# Mutating a minibinder against an Smr domain

A phenylalanine sits on an open strand of the target, an Smr domain-containing protein from Gammaproteobacteria, with binder side chains gathered around its ring. The binder is an 88-residue miniprotein that lays its first strand alongside that target strand.

Target sequence: MPLLNEDGPTRYARDDVSTYEVKRLRRGVYVPDVFLDMHGMTQQEAKRELGAMIAYCIKNEISCACVQHGIGKHILKQKAPLWLAQHPDVMAFHQAPLEFGGDGALLVLLSIPEK

Starting binder: MVFFMLLVNGEIYKAEIERESVREIKKAFQGVLEGKISAKEAREEMRKILEKNGVSSEDAIEKILERIAKNSPKPKEYLKVLKEILSQ

Predicted starting complex, target first:
Amino acid sequence: MPLLNEDGPTRYARDDVSTYEVKRLRRGVYVPDVFLDMHGMTQQEAKRELGAMIAYCIKNEISCACVQHGIGKHILKQKAPLWLAQHPDVMAFHQAPLEFGGDGALLVLLSIPEK
Amino acid sequence: MVFFMLLVNGEIYKAEIERESVREIKKAFQGVLEGKISAKEAREEMRKILEKNGVSSEDAIEKILERIAKNSPKPKEYLKVLKEILSQ
Repeated sequence: MPLLNEDGPTRYARDDVSTYEVKRLRRGVYVPDVFLDMHGMTQQEAKRELGAMIAYCIKNEISCACVQHGIGKHILKQKAPLWLAQHPDVMAFHQAPLEFGGDGALLVLLSIPEK
Repeated sequence: MVFFMLLVNGEIYKAEIERESVREIKKAFQGVLEGKISAKEAREEMRKILEKNGVSSEDAIEKILERIAKNSPKPKEYLKVLKEILSQ
């Protein structure tokens, strides 16, 4: 279950993913190559575009994306972590570093193909 | 390449932009802040960079520049510069 509100920055790791990967996301080790800006989207649009973003990343072997949802009590800030945590290809996410949106965004780690 | 997905005029817009082009745009923002180039010069430079990357709609240019400004270490300062640039 993703950590929301009361436990510090939003963060999540899939059951089979080390919490070390969450620390790497927090520290900025993964640089995103995809930016999804959900500002202005309805919930239906945002959920659909999250799926499209993930599909794009998987197809292009991109392991890190940034999802920008907004700050404060914005509904997409509440919903996006829940939708991402349900997707089987999402390995982990953490609140983004400031240069990628800070409290208004998430860095998302996606399944990496094995060599 | 850096891939952007965002709303432009209520429609989903998608663009692939060279990472070096994103860095060049951020340098132009900083150049205006430091007084090294004018807002008009920055606007023309940013437009040429984005057109090279296939972004030619004025509304799309505005939205991508806004996102790049917000995705910077100095988002408030870069957004002020953007307002000046767009008023040209």

That phenylalanine is F35, and binder F3 and M5 pair with the target backbone at D33, F35 and D37. Each mutant is made from the best design so far, called the template, and compared with it. All structures and binding outcomes here are computed predictions, not measurements.

## L7S

Binder L7, on the first strand, rests against target G40 and M41. Does a serine here make the binder less sticky?

Prediction: Yes, less sticky. S7 only grazes target D37, H39, G40 and M41. A small polar side chain probably cannot replace leucine's hydrophobic contact with the methionine. The template keeps L7.

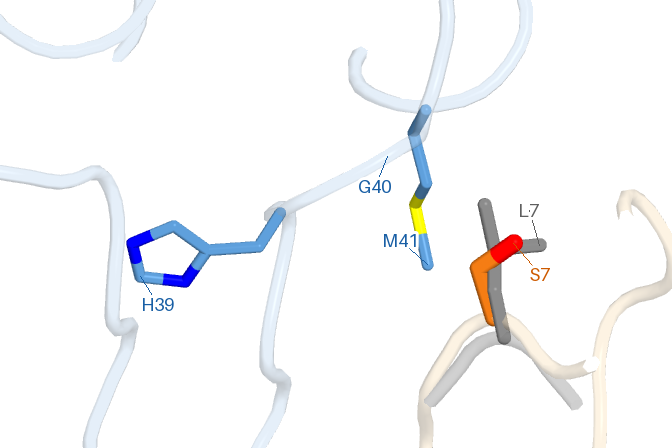
L7S beside target H39, G40 and M41, with the old side chain in gray, the new one in orange and target residues in blue. Only one of the repeated predictions is pictured each time, with dashes for its possible hydrogen bonds; the discussion ignores those that don't recur across predictions.

## F4Y

Binder F4, also on the first strand, lies against target F35. Does tyrosine enhance affinity over the template?

Prediction: Yes, enhanced. Y4 meets the same F35, so the contacts do not explain the gain. The added hydroxyl may suit a partly exposed position while preserving aromatic packing. F4Y joins the template.

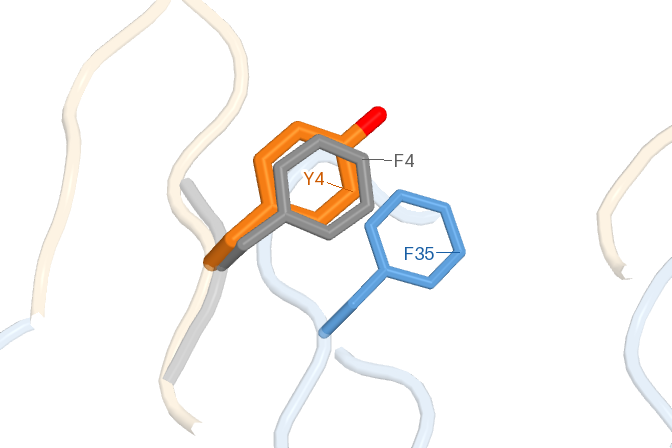
F4Y next to target F35.

## N71R

Binder N71 sits in a loop and touches target F35. Does binding go up, down or stay flat with arginine?

Prediction: Down, by a lot. R71 reaches target F100 as well as F35, but binder R67 stops packing against target Q68. The long, charged newcomer may disturb that nearby arginine. N71 stays.

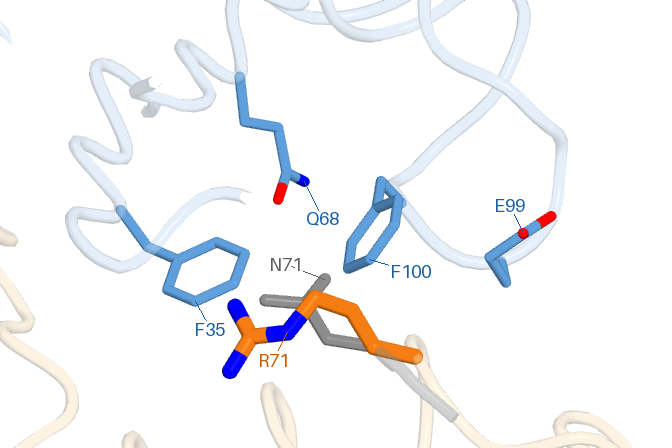
N71R among target F35, Q68, E99 and F100.

## K14Q

In the template, K14 on the binder's second strand forms a salt bridge with target E49. Is it true that glutamine would impair recognition?

Prediction: Not true; recognition stays steady. Q14 loses the salt bridge and hardly reaches E49. Exposed ion pairs compete with water, which may be why this one seems dispensable. The template is unchanged.

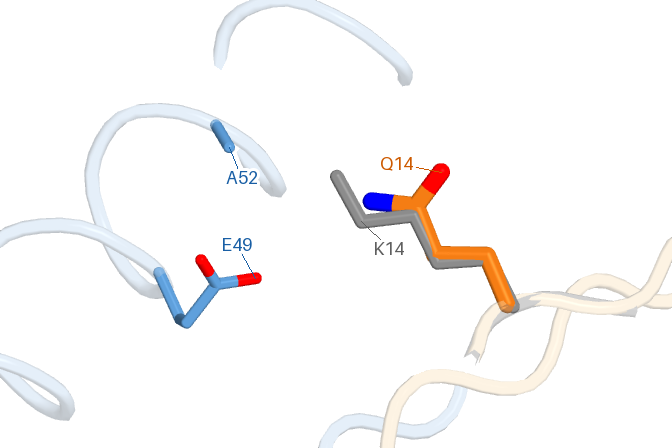
K14Q with target E49 and A52.

## F3V

Binder F3, on the first strand, makes backbone hydrogen bonds to target D33 and F35 and leans on V34 and Y56. What does valine do to affinity?

Prediction: Affinity increases. V3 keeps all those contacts, and binder M5 now also packs against target V34 and Y56, while the salt bridge from binder K14 to target E49 disappears. Valine favors strands, and its smaller size may let M5 settle in. F3V is carried forward with F4Y.

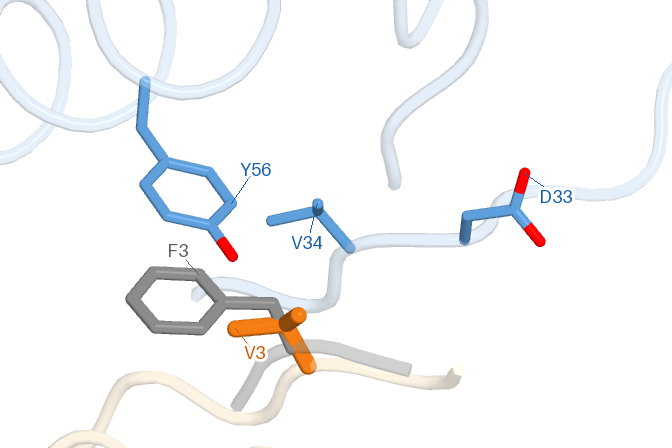
F3V beside target D33, V34 and Y56.

## N71A

In this template, the binder's loop residue N71 touches target F35 and hydrogen bonds to Q68. Is the alanine mutant less sticky?

Prediction: Yes, less sticky. A71 contacts target F35 and F100, but its methyl group cannot make the hydrogen bond. Alanine and arginine both gain F100 while costing the binder a contact with Q68, which suggests Q68 is the more useful partner. The template retains N71.

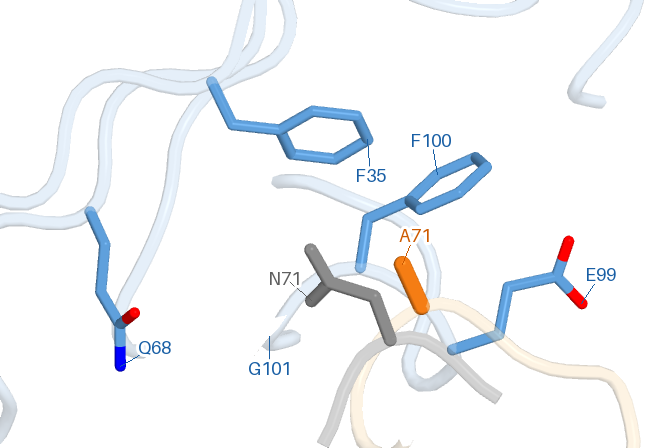
N71A among target F35, Q68, E99, F100 and G101.

## K70R

Binder K70, on the third helix, just brushes target E99. Does arginine improve affinity over the template?

Prediction: No, it is comparable. R70 has the same faint contact with E99. The charge is conserved and neither residue forms a salt bridge, so there is probably little to gain or lose. K70 stays.

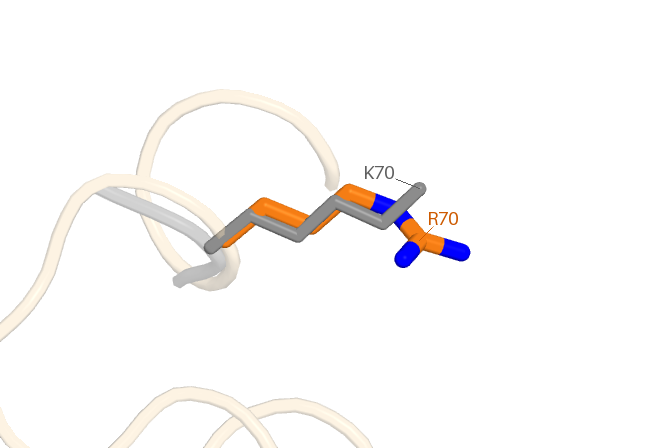
K70R, with no target residue close enough to draw.

## R23K

Binder R23, on the first helix, has no steady contact with the target. Up, down or flat: where does lysine take binding?

Prediction: Flat. K23 finds no lasting partner either, and swapping positive residues away from the interface likely changes little. The mutation is not kept.

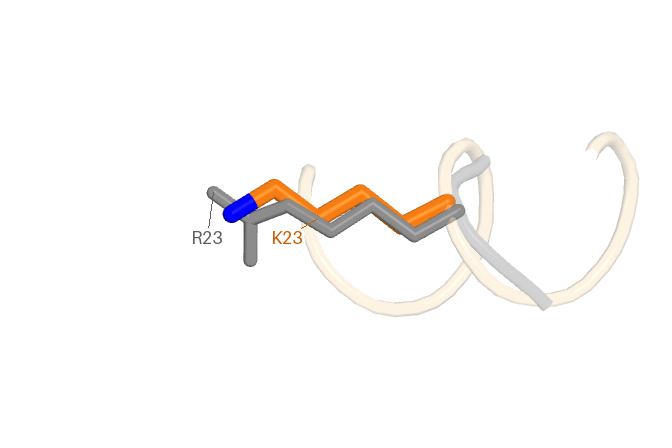
R23K, with no target residue near enough to show.

## L7D

This mutation puts aspartate in place of binder L7, the first-strand leucine against target G40 and M41. Is it true that recognition would suffer?

Prediction: True, and severely. The mutant cannot be placed on the target with confidence, so its contacts are unknown. Together with serine, this suggests the site prefers a hydrophobic side chain, and burying a charge would add a further cost. L7 remains.

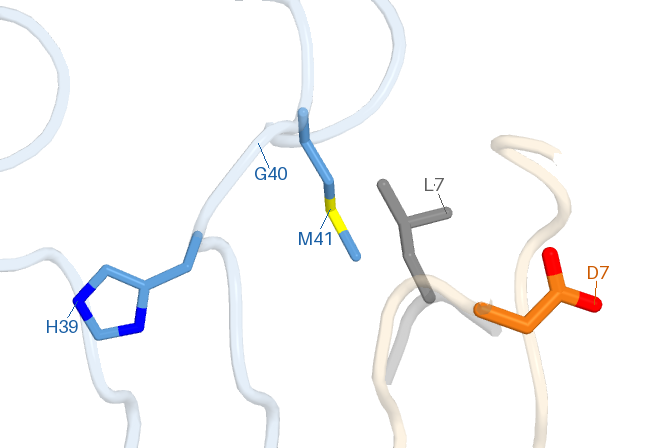
L7D with target H39, G40 and M41.

## M1L

Binder M1, in the loop at the start of the chain, skims target D33. How does leucine affect affinity?

Prediction: There is no discernible effect. L1 is just as marginal against D33, probably because a chain end is free to move. The template keeps M1.

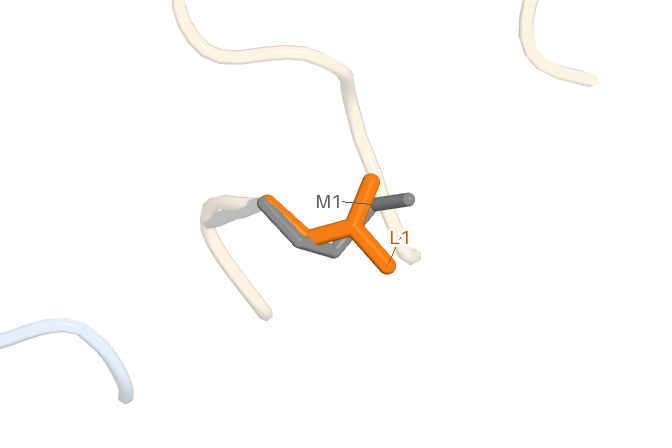
M1L, with no target residue close enough to draw.

## I12H

Binder I12, on the second strand, sits against target M41 and E49. Does histidine leave the binder less sticky?

Prediction: No, about equally sticky. H12 touches both residues too, so its ring appears to be an adequate substitute at this partly polar spot. With no gain, I12 stays.

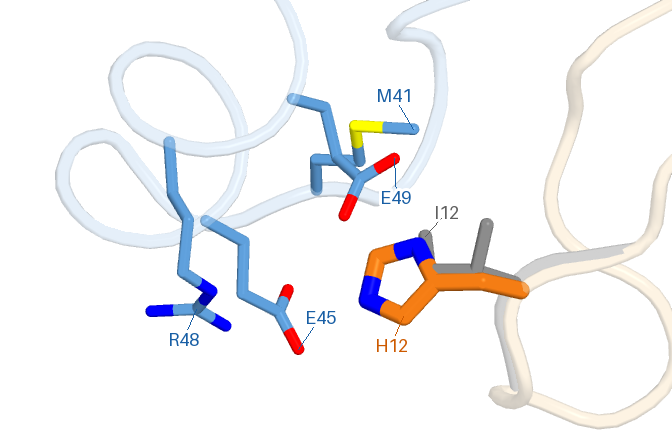
I12H among target M41, E45, R48 and E49.

## I12L

Leucine moves the branch point of binder I12, the side chain touching target M41 and E49. Is affinity enhanced over the template?

Prediction: No, comparable. L12 holds on to E49 but loses M41, which suggests that reaching M41 from this position is optional. The template stands.

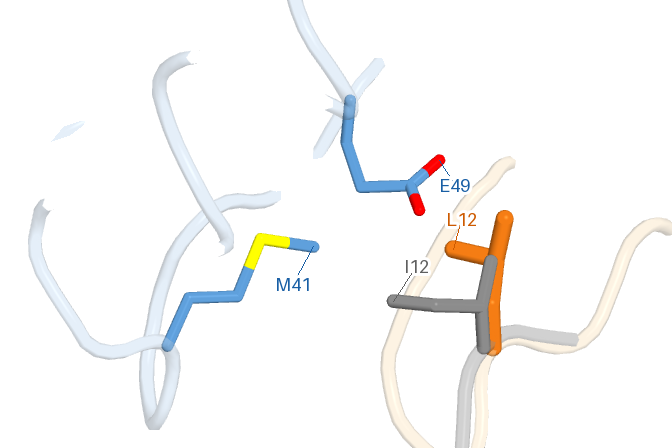
I12L beside target M41 and E49.

## I12T

Threonine branches like binder I12 but offers a smaller, more polar group where isoleucine meets target M41 and E49. Is binding up, down or flat?

Prediction: Flat. T12 packs against E49 alone. Hydrophobic bulk seems to matter much less here than at binder position 7. The mutation is not carried forward.

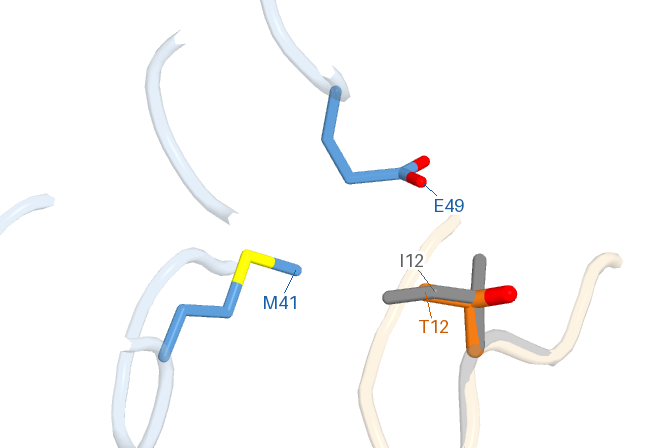
I12T next to target M41 and E49.

## I12N

Asparagine puts an amide where binder I12 contacts target M41 and E49. That would impair recognition: true or not?

Prediction: Not true; recognition holds steady. N12 trades the packing for a hydrogen bond to E49, while binder R67 loses its hydrogen bond to target Q68. These changes may offset each other, or each may be minor. I12 remains in the template.

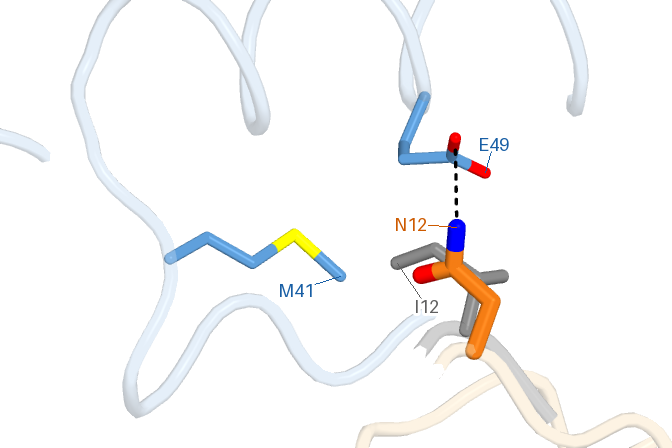
I12N with target M41 and E49.

## L6E

Binder L6 lies on the first strand and only grazes target D37. What is the effect of glutamate on affinity?

Prediction: Affinity decreases sharply. No reliable bound arrangement emerges, so any explanation is tentative. Glutamate might repel the acidic D37, or losing leucine might unsettle the strand that pairs with the target. L6 stays.

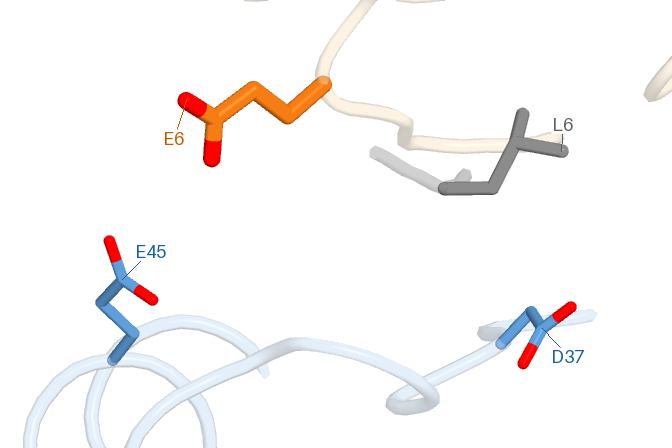
L6E laid onto the template's pose, with target D37 and E45.

## L6M

Methionine offers a flexible, nonpolar alternative to binder L6, which has only slight contact with target D37. Does the binder become less sticky?

Prediction: Yes, less sticky, though the loss is smaller than with glutamate. M6 still just brushes D37, and binder I12 loses its contact with target M41. That loss was tolerated in the I12 mutants, so it is unlikely to be the whole cause. Leucine's shape may help support the binder's own fold, and the template keeps it.

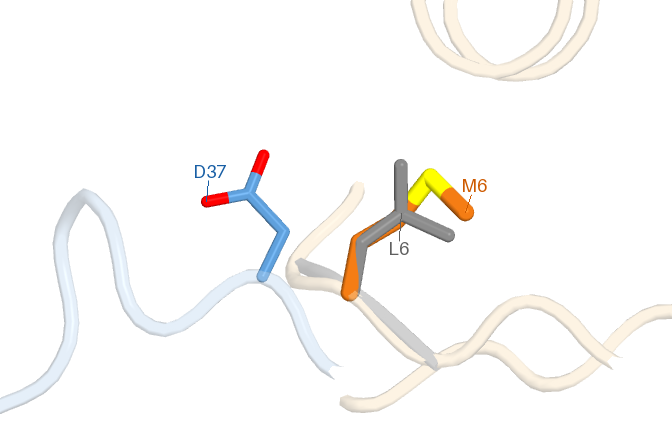
L6M beside target D37.

## K27Q

Binder K27, on the first helix, makes no consistent contact with the target. Does glutamine enhance affinity?

Prediction: No, comparable. Q27 does not engage the target either, so this charge probably contributes little to the interface. The template is unchanged.

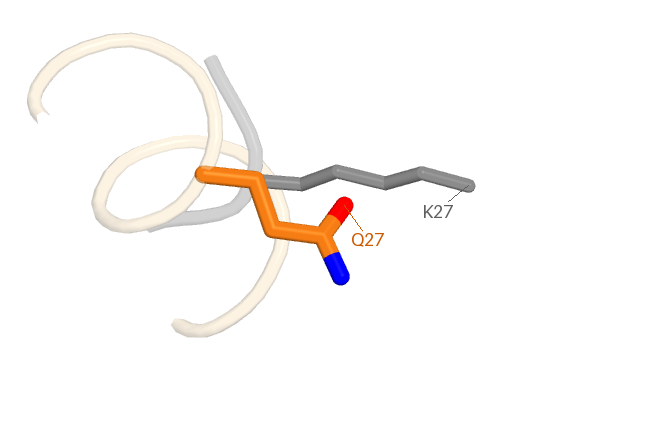
K27Q, with no target residue near enough to show.

## The final design: F3V+F4Y

The best design is F3V+F4Y. It is predicted to bind better than the starting binder, and its interface is modelled with confidence.

Final binder: MVVYMLLVNGEIYKAEIERESVREIKKAFQGVLEGKISAKEAREEMRKILEKNGVSSEDAIEKILERIAKNSPKPKEYLKVLKEILSQ

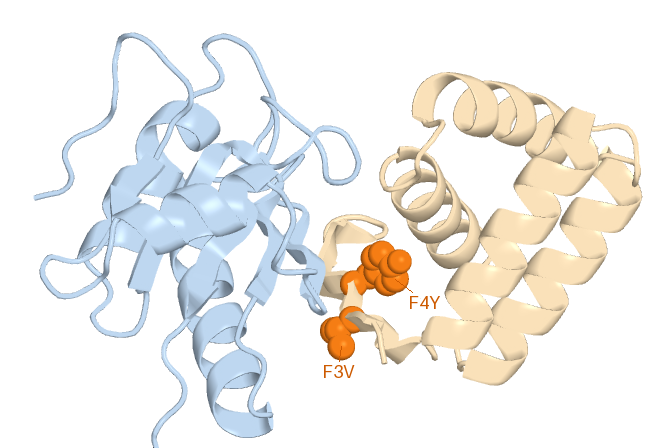
The whole final complex, with the target in pale blue, the binder in pale orange and the F3V+F4Y side chains as orange spheres.

## What this target wants from a binder

The predictions favor a binder strand that pairs with the target backbone at D33, F35 and D37, using binder positions 3 and 5. Compact valine does better than phenylalanine at position 3, alongside an M5 that spreads across target V34, L36, M53 and Y56. Tyrosine is preferred to phenylalanine at position 4, where it joins binder V2 and N71 around target F35. Leucine is favored at position 7, against target G40 and M41, and also at position 6, despite having little direct contact there.

Polar contacts flank this strand. Binder N71 and R67 both hydrogen bond to target Q68, and asparagine is the best of the residues tried at position 71. Binder R67 and R19 form salt bridges with target D37 and D33 respectively, and binder E16 hydrogen bonds to target Y56, though no mutant tests these three positions directly. Binder position 12 accepts varied side chains, and the mutations at 1, 14, 23, 27 and 70 make little predicted difference.

The predictions argue most strongly against acidic residues at binder positions 6 and 7 and arginine at 71. They also disfavor methionine at 6, serine at 7 and alanine at 71.